Tuning a helical minibinder against a PWI domain

An arginine projects from a helix of the target, offering a binder both a positive charge to pair with and a long hydrocarbon stem to lean against. The target is a PWI domain-containing protein from rosids, and the sequence used here may represent a single domain of it. Every structure and binding outcome described below is computed rather than measured.

The target sequence is: MESDDSLKTWVSDKLMSLLGYSQPTVVQYMIRLSKQVISPAHLVGKLVEFGISSMDTHAFAEEIYSRVPRRSSGINQYQKQEREAAMLERK

The starting design, an 84-residue minibinder, is: SSPAEEEAAEEEELARLVQAYAEEQERKLNAGKITTETEANRVLFNLEIMEKFGEFAGPGQRRLLRRVRRLIRRVRRALRRILQ

Structure prediction before any mutation:
Amino acid sequence: MESDDSLKTWVSDKLMSLLGYSQPTVVQYMIRLSKQVISPAHLVGKLVEFGISSMDTHAFAEEIYSRVPRRSSGINQYQKQEREAAMLERK
Amino acid sequence: SSPAEEEAAEEEELARLVQAYAEEQERKLNAGKITTETEANRVLFNLEIMEKFGEFAGPGQRRLLRRVRRLIRRVRRALRRILQ
């Protein structure tokens, strides 16, 4: 599991890059939001709601989603969605 | 500790951090230390995010956030007049 301080520092640096500033309480909200979303795309939608929309937003969402610790059931749901999407693409 | 206890602890910590941030900004406002439109805009953005995710905030904390936002908007308006 990634350390809490390491994750907060990484998110803070990325918010600084995206917004030009970083506030520690907002960092913690972003981490909590990332635990609640079901996919990186879901997280992108939330970031756009806050007015955070850039070419880097997808990369940020994918990386924070992968770094944030989750309960085991969340991982299984994601793997299920990937399997179903792959089956549909086969035709 | 259980997943529910861990989640409750996170919510308590976030509520505490929101309270401290809002109180700090109010102290800075009362001391006349918020002197640029850039800083006022950053504080407003942060407070707006905290209100949107403040489902764990009680009525008193939500009231504090709204009060500080109103004060900051008033300061920002005054700063805009100085620059005109």
């Amino acid at each position: 599991m990634e350390s809490d301080d390491s994750l907060k520092t990484w998110v803070s640096d990325k918010l600084m890059s995206l917004l030009g500033y970083s506030q520690p309480t907002v960092v913690q909200y972003m981490i909590r939001l990332s635990k609640q979303v079901i996919s990186p795309a879901h997280l992108v939608g939330k970031l756009v709601e806050f007015g955070i929309s850039s070419m880097d937003t997808h990369a940020f969402a994918e990386e924070i989603y992968s770094r944030v610790p989750r309960r085991s059931s969340g991982i299984n749901q994601y793997q299920k969605q990937e399997r179903e999407a792959a089956m549909l693409e086969r035709k | 500790s259980s997943p529910a206890e861990e989640e409750a602890a996170e919510e308590e910590e976030l509520a505490r951090l929101v309270q401290a941030y809002a109180e700090e900004q109010e102290r800075k406002l009362n001391a006349g230390k918020i002197t640029t439109e850039t800083e006022a805009n950053r504080v407003l953005f942060n407070l707006e995010i905290m209100e949107k995710f403040g489902e764990f905030a009680g009525p008193g904390q939500r009231r504090l956030l709204r009060r500080v936002r109103r004060l900051i908007r008033r300061v920002r308006r005054a700063l805009r007049r100085i620059l005109q």

That arginine is target Arg32. In the starting model, the binder's first helix meets it with Glu7, Glu10 and Glu11, and lays Leu14, Leu17 and Val18 along target Thr25, Gln28 and Tyr29. The second helix covers a more hydrophobic patch that includes target Leu19, Tyr21, Val26 and Phe50. Each step mutates the best design so far, called the incumbent, and is judged against it.

Step 1 is Arg42Tyr, in the second helix. Frankly, the mutant looks like a setback for predicted binding, and the starting design stays. Binder Arg42 rests against target Tyr21, but the tyrosine variant cannot be placed reliably on the target. A rigid ring may be a poor substitute for a flexible, charged side chain here, although there are no trustworthy new contacts to confirm this.

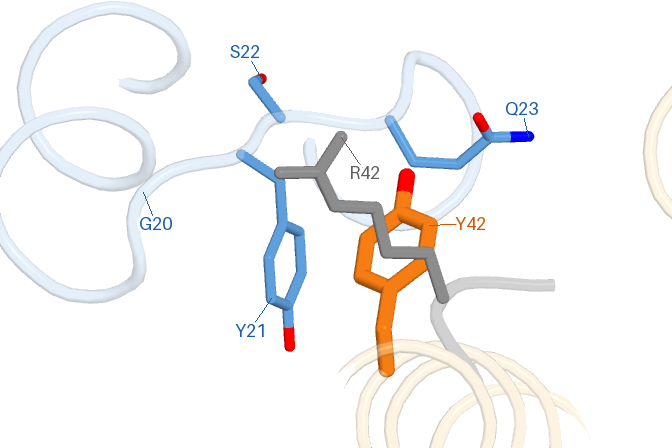
Arg42Tyr beside target Gly20, Tyr21, Ser22 and Gln23, with the old side chain in gray, the new one in orange and the target residues in blue. The close-ups each come from a single predicted structure, whose polar contacts are dashed; some don't hold up in repeat predictions, and the text doesn't count them.

Step 2, Leu17Met, signals a possible gain in predicted affinity, and the variant becomes the incumbent. In the first helix, leucine lies against target Thr25 and Gln28. Methionine keeps those contacts and also reaches target Pro24. Its longer, unbranched chain probably follows this surface more closely while remaining hydrophobic.

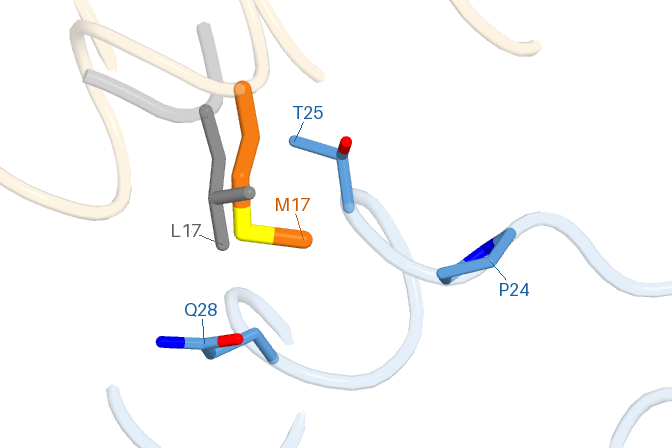
Leu17Met near target Pro24, Thr25 and Gln28, with the old binder laid onto the new pose.

Step 3 is Leu14Arg. This variant is expected to bind far more weakly than the incumbent and is dropped. Binder Leu14, midway along the first helix, sits against target Gln28 and Tyr29, whereas the arginine variant gives no dependable complex. A plausible reason is that a long, charged side chain cannot replace compact nonpolar packing, particularly so near target Arg32.

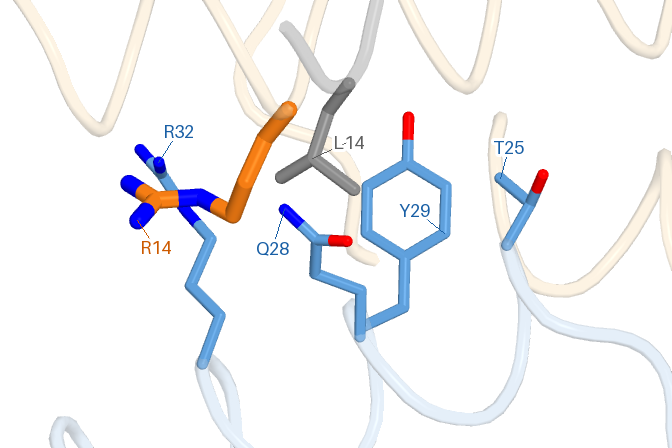
Leu14Arg among target Thr25, Gln28, Tyr29 and Arg32, with the variant laid onto the earlier design's pose.

In step 4, Pro3Trp/Glu11Gln yields a binder predicted to grip the target about as firmly as the incumbent, so neither mutation is kept. Near the start of the first helix, Pro3 has a backbone hydrogen bond with target Arg71, while tryptophan lies against target Gly74 instead. Binder residue 11 only grazes target Arg32 in these models, whether charged or neutral. Trading one peripheral contact for another seems to matter little, though the mutations could also offset each other.

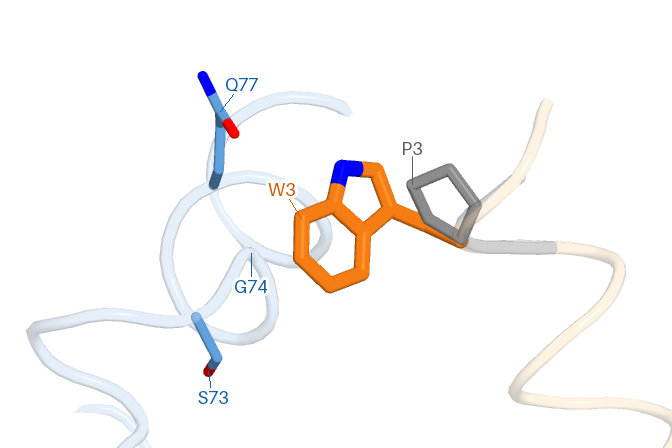
Pro3Trp near target Ser73, Gly74 and Gln77, with the old binder superimposed on the new pose.

Step 5 tests Lys52Ile in the second helix. With it in place, the binder is predicted to underperform the incumbent, and lysine stays. Both side chains touch target Phe50, and the variant even adds a contact between binder Ile49 and target Tyr29, so the contacts do not explain the loss. Making a side chain more hydrophobic beside an aromatic ring is no guarantee of improvement.

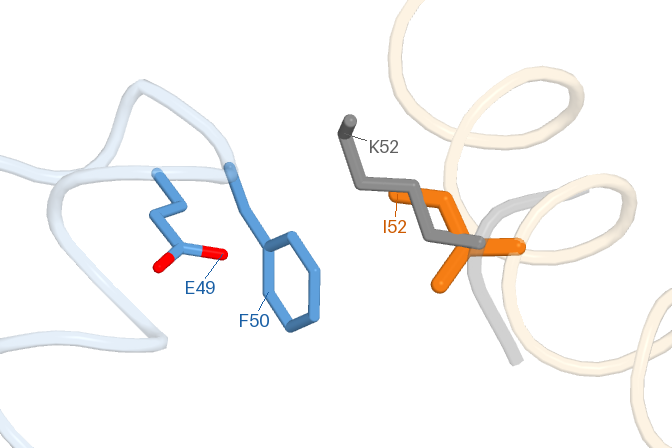
Lys52Ile beside target Glu49 and Phe50.

Step 6 introduces Leu14Asp, which is expected to make binding much weaker and is rejected. The leucine's packing against target Gln28 and Tyr29 gives way to a complex too uncertain to interpret. Since a positive and a negative replacement both fare badly, the likely requirement is the nonpolar bulk of leucine. A charge opposite to that of nearby target Arg32 apparently cannot compensate.

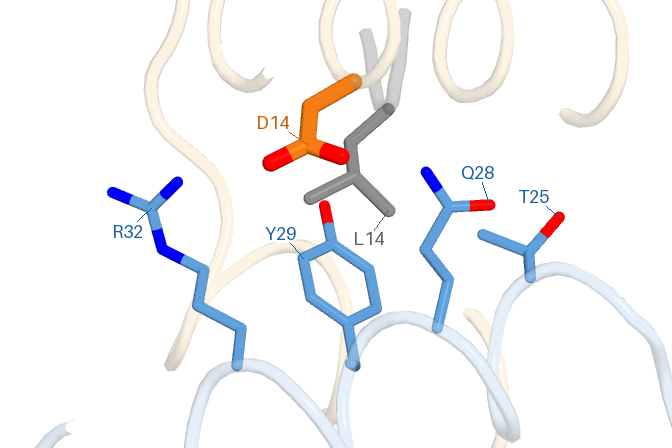
Leu14Asp among target Thr25, Gln28, Tyr29 and Arg32, with the variant superimposed on the earlier design's pose.

Step 7 is Phe45Leu/Phe56Asn, both in the second helix. The mutant looks like a large improvement in predicted binding, and both mutations are carried forward. Binder Phe45 touches target Leu19, Tyr21 and Ile52, and the smaller leucine retains Leu19 and Tyr21. Binder Phe56 has no consistent partner in the incumbent, and asparagine merely brushes target Tyr29.

The interface also shifts elsewhere. Hydrogen bonds appear from binder Glu13 to target Gln28 and from binder Arg42 to the backbone of target Gly20, along with a backbone hydrogen bond between binder Glu7 and target Arg32. Binder Val18 leaves target Tyr29, and binder Phe53 leaves target Leu33 and Phe50. Removing the bulky rings may let the helices settle differently, but neither mutation can be credited alone.

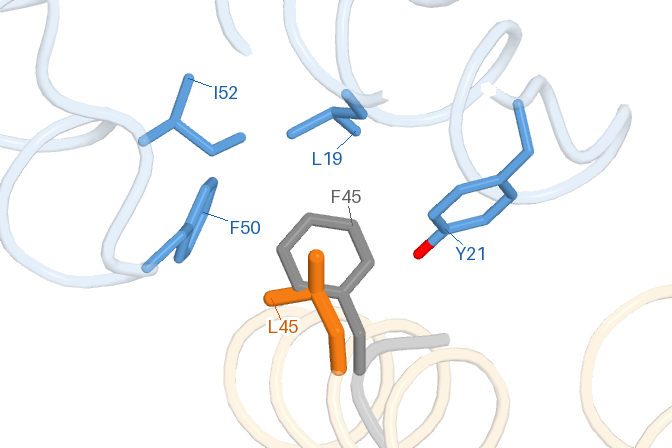
Phe45Leu among target Leu19, Tyr21, Phe50 and Ile52.

Step 8, Glu10Trp, raises the prospect of a large loss in computed affinity and is discarded. From the first helix, Glu10 forms salt bridges with target Arg32, Lys35 and Arg71. Tryptophan only leans on Arg32. Binder Glu7 also loses its backbone hydrogen bond with target Arg32 and its contact with Arg71, and binder Leu14 parts from Arg32. This cluster of positive charges seems to need a carboxylate much more than a broad neutral ring.

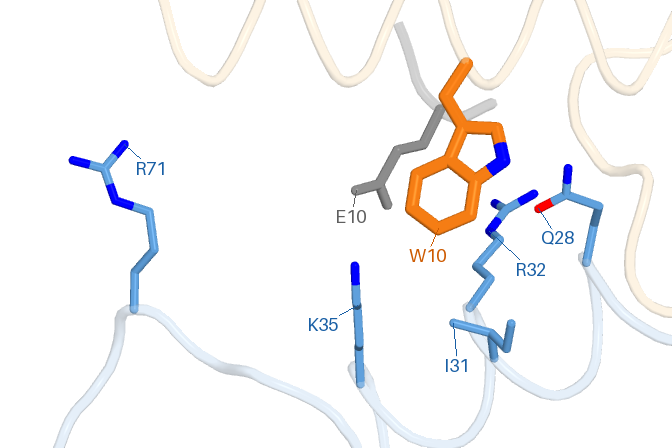
Glu10Trp near target Gln28, Ile31, Arg32, Lys35 and Arg71.

Step 9 is Tyr21Arg, in the binder's first helix. The variant will presumably bind more weakly than the incumbent, according to the prediction, and is set aside. The binder's tyrosine lies on target Gln23. Arginine keeps that contact, reaches target Thr25 and hydrogen bonds to the target's own Tyr21. Other contacts appear too, but binder Glu13 loses its hydrogen bond to target Gln28, binder Arg42 its backbone hydrogen bond with target Tyr21, and binder Leu14 its contact with target Arg32. These losses may outweigh the gains.

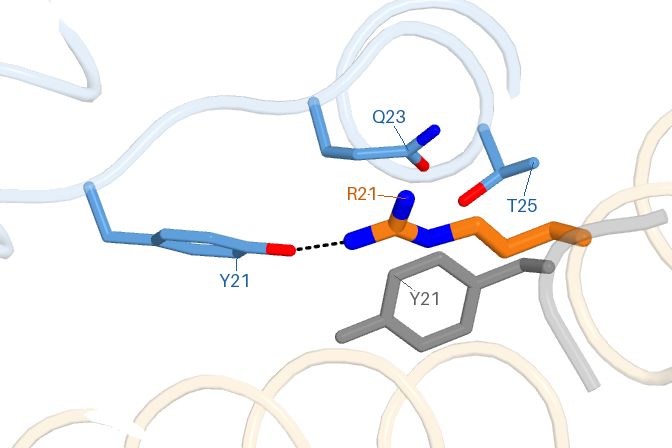
Binder Tyr21Arg beside target Tyr21, Gln23 and Thr25.

In step 10, Glu7Trp/Met50His yields a binder modelled to hold the target less firmly, and the incumbent stands. Binder Glu7 has a salt bridge with target Arg32 and a hydrogen bond to Gln36. Tryptophan exchanges these for packing across target Arg32, Lys35, Gln36, Arg71 and Ile75. In the second helix, His50 keeps methionine's contact with target Thr25 and adds Tyr29. As in step 9, binder Glu13 and Leu14 lose their links to target Gln28 and Arg32, respectively. Removing a charge pair could explain the decline, but the histidine may share the blame.

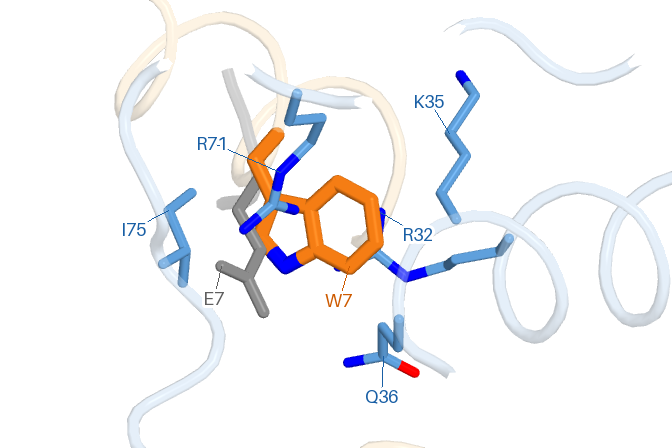
Glu7Trp among target Arg32, Lys35, Gln36, Arg71 and Ile75.

Step 11 tests Lys52Asp. With it in place, the modelled binder appears to outbind the incumbent, and so replaces it. Lysine simply rests against target Phe50. Aspartate preserves that contact, packs against and hydrogen bonds to target Tyr29, and forms a salt bridge with target Lys46. Farther away, binder Pro3 and Glu6 engage target Arg71 as Glu7 releases it. The gain probably comes from satisfying polar partners that neither lysine nor the isoleucine of step 5 engages.

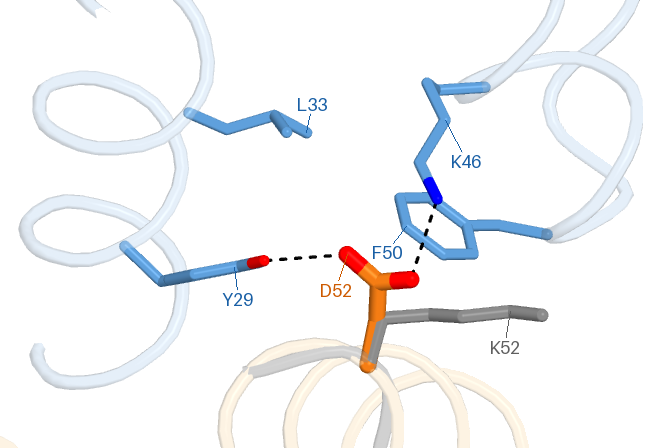
Lys52Asp near target Tyr29, Leu33, Lys46 and Phe50, with the old binder laid onto the new pose.

Step 12 adds Asn46Phe/Asp52Gln, which should make predicted binding much weaker, so both are rejected. In the second helix, Asn46 hydrogen bonds to target Tyr21 while fitting against Tyr21, Gln23 and Val26. Phenylalanine keeps the packing without the hydrogen bond, and binder Arg42 loses its backbone hydrogen bond with the same tyrosine. Binder Gln52 still bonds to target Tyr29 but lacks the charge for a salt bridge with Lys46. Packing largely survives, which points to the missing polar interactions, although the share of each mutation is unknown.

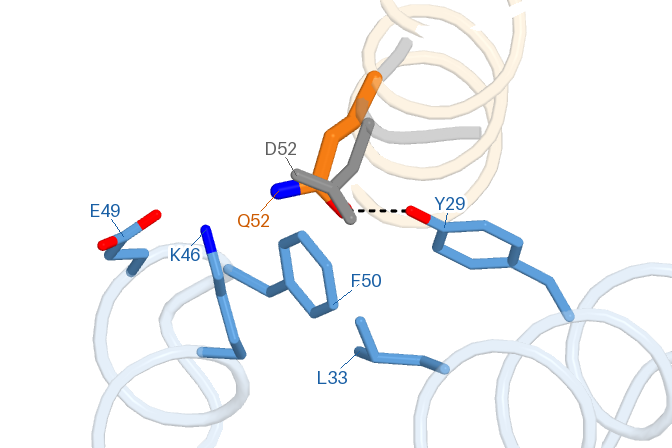
Asp52Gln beside target Tyr29, Leu33, Lys46, Glu49 and Phe50.

Step 13 is Glu13Ser, in the first helix. In predicted binding the mutant looks like a wash, and glutamate stays. Binder Glu13 hydrogen bonds to target Gln28, which the shorter serine scarcely reaches, and binder Pro3 also slips off target Arg71. Both contacts seem dispensable, so losing the Glu13 bond is unlikely by itself to explain steps 9 and 10.

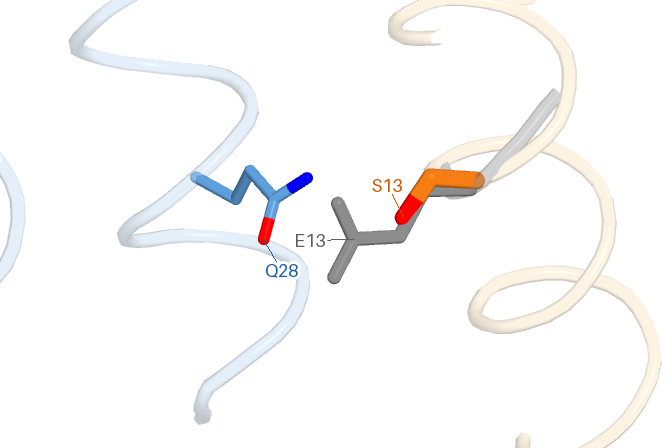
Glu13Ser beside target Gln28.

Step 14, Asp52Met/Ala57His, points to a possible steep fall in predicted affinity and is not kept. Methionine retains contact with target Phe50 but gives up aspartate's interactions with Tyr29 and Lys46. In a binder loop, Ala57 lightly touches target Gln77, while histidine finds no lasting partner. New packing appears on target Tyr29 and Leu33, yet binder Glu10 loses its salt bridge with target Lys35. The result fits a preference for aspartate at binder position 52, though a cost from the histidine cannot be excluded.

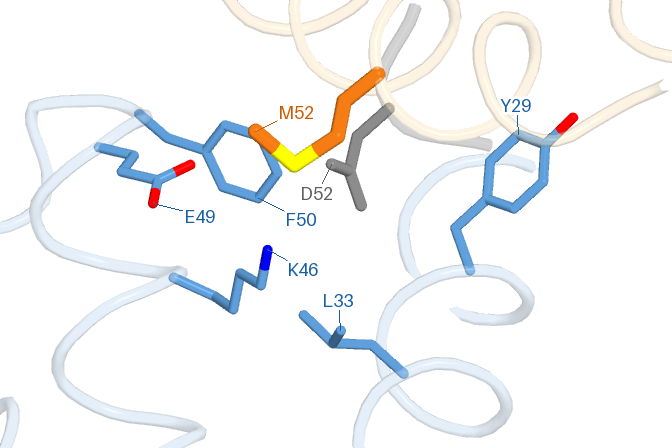
Asp52Met near target Tyr29, Leu33, Lys46, Glu49 and Phe50.

Step 15 is Phe53Leu, in the second helix. The variant is expected to show far weaker binding than the incumbent and is dropped. Phenylalanine lies against target Tyr29, and leucine touches both Tyr29 and Arg32. On the other helix, however, binder Glu10 loses its salt bridges with target Arg32 and Lys35, and Pro3 leaves target Arg71. The aromatic ring may help hold the binder in a position that allows those charges to pair.

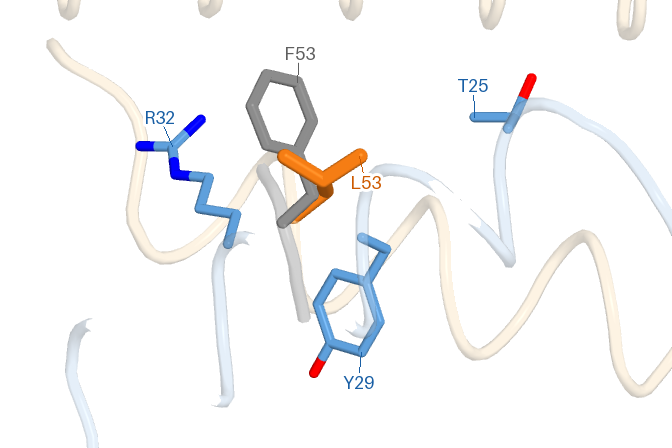
Phe53Leu beside target Thr25, Tyr29 and Arg32.

In step 16, Leu45Gly/Phe53Met yields a binder with a looser predicted grip, and neither mutation is retained. In the incumbent, Leu45 nestles against target Leu19, Phe50 and Ile52, whereas glycine only skims target Tyr21. Binder Met53 keeps the contact with target Tyr29. Binder Arg42 and Asn46 lose their hydrogen bonds with target Tyr21, and binder Asp52 comes close to the like charge of target Glu49. Glycine removes a hydrophobic side chain and tends to destabilize helices, making it a plausible cause, but replacing Phe53 may also contribute.

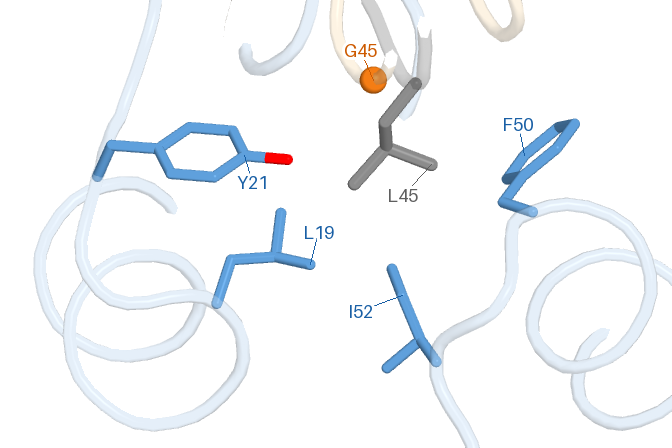
Leu45Gly among target Leu19, Tyr21, Phe50 and Ile52.

The best design overall is the incumbent from step 11, carrying Leu17Met/Phe45Leu/Lys52Asp/Phe56Asn. It is predicted to bind far better than the start, and its interface is modelled with confidence.

Its sequence is: SSPAEEEAAEEEELARMVQAYAEEQERKLNAGKITTETEANRVLLNLEIMEDFGENAGPGQRRLLRRVRRLIRRVRRALRRILQ

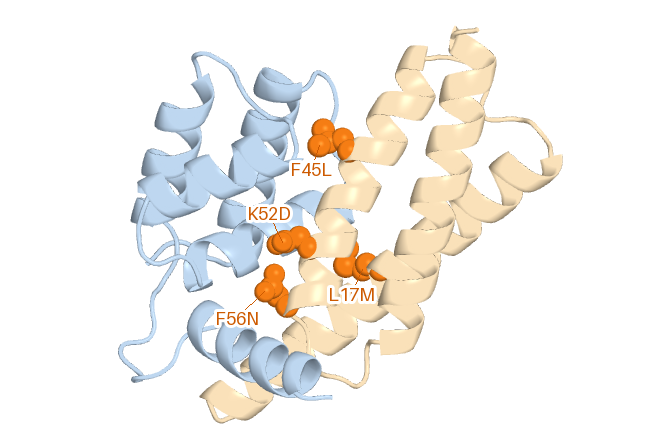
The whole final complex, with the target in pale blue, the binder in pale orange and the side chains that differ from the start shown as orange spheres.

The predictions favor a binder whose first helix brings negative charge to target Arg32, Lys35 and Arg71, most clearly through Glu10. Farther along that helix, they favor nonpolar Leu14 against target Gln28 and Tyr29, flexible Met17 reaching target Pro24, and tyrosine over arginine at binder position 21. Binder positions 3, 11 and 13 appear tolerant of the mutations tried.

On the second helix, the predictions favor Asp52, which pairs with target Lys46 and Tyr29, and aromatic Phe53 against that same tyrosine. They also favor Arg42 beside target Tyr21. Support for hydrogen-bonding Asn46, medium-sized hydrophobic Leu45 and polar Asn56, which meets target Gln77 and Gln81 in the final model, comes only from paired mutations. The changes to avoid are a charge at binder position 14, a bulky ring in place of Glu10, leucine in place of Phe53, and probably an uncharged residue at 52 or glycine at 45. On this target, extra packing is generally predicted to be a poor exchange for a well-placed salt bridge.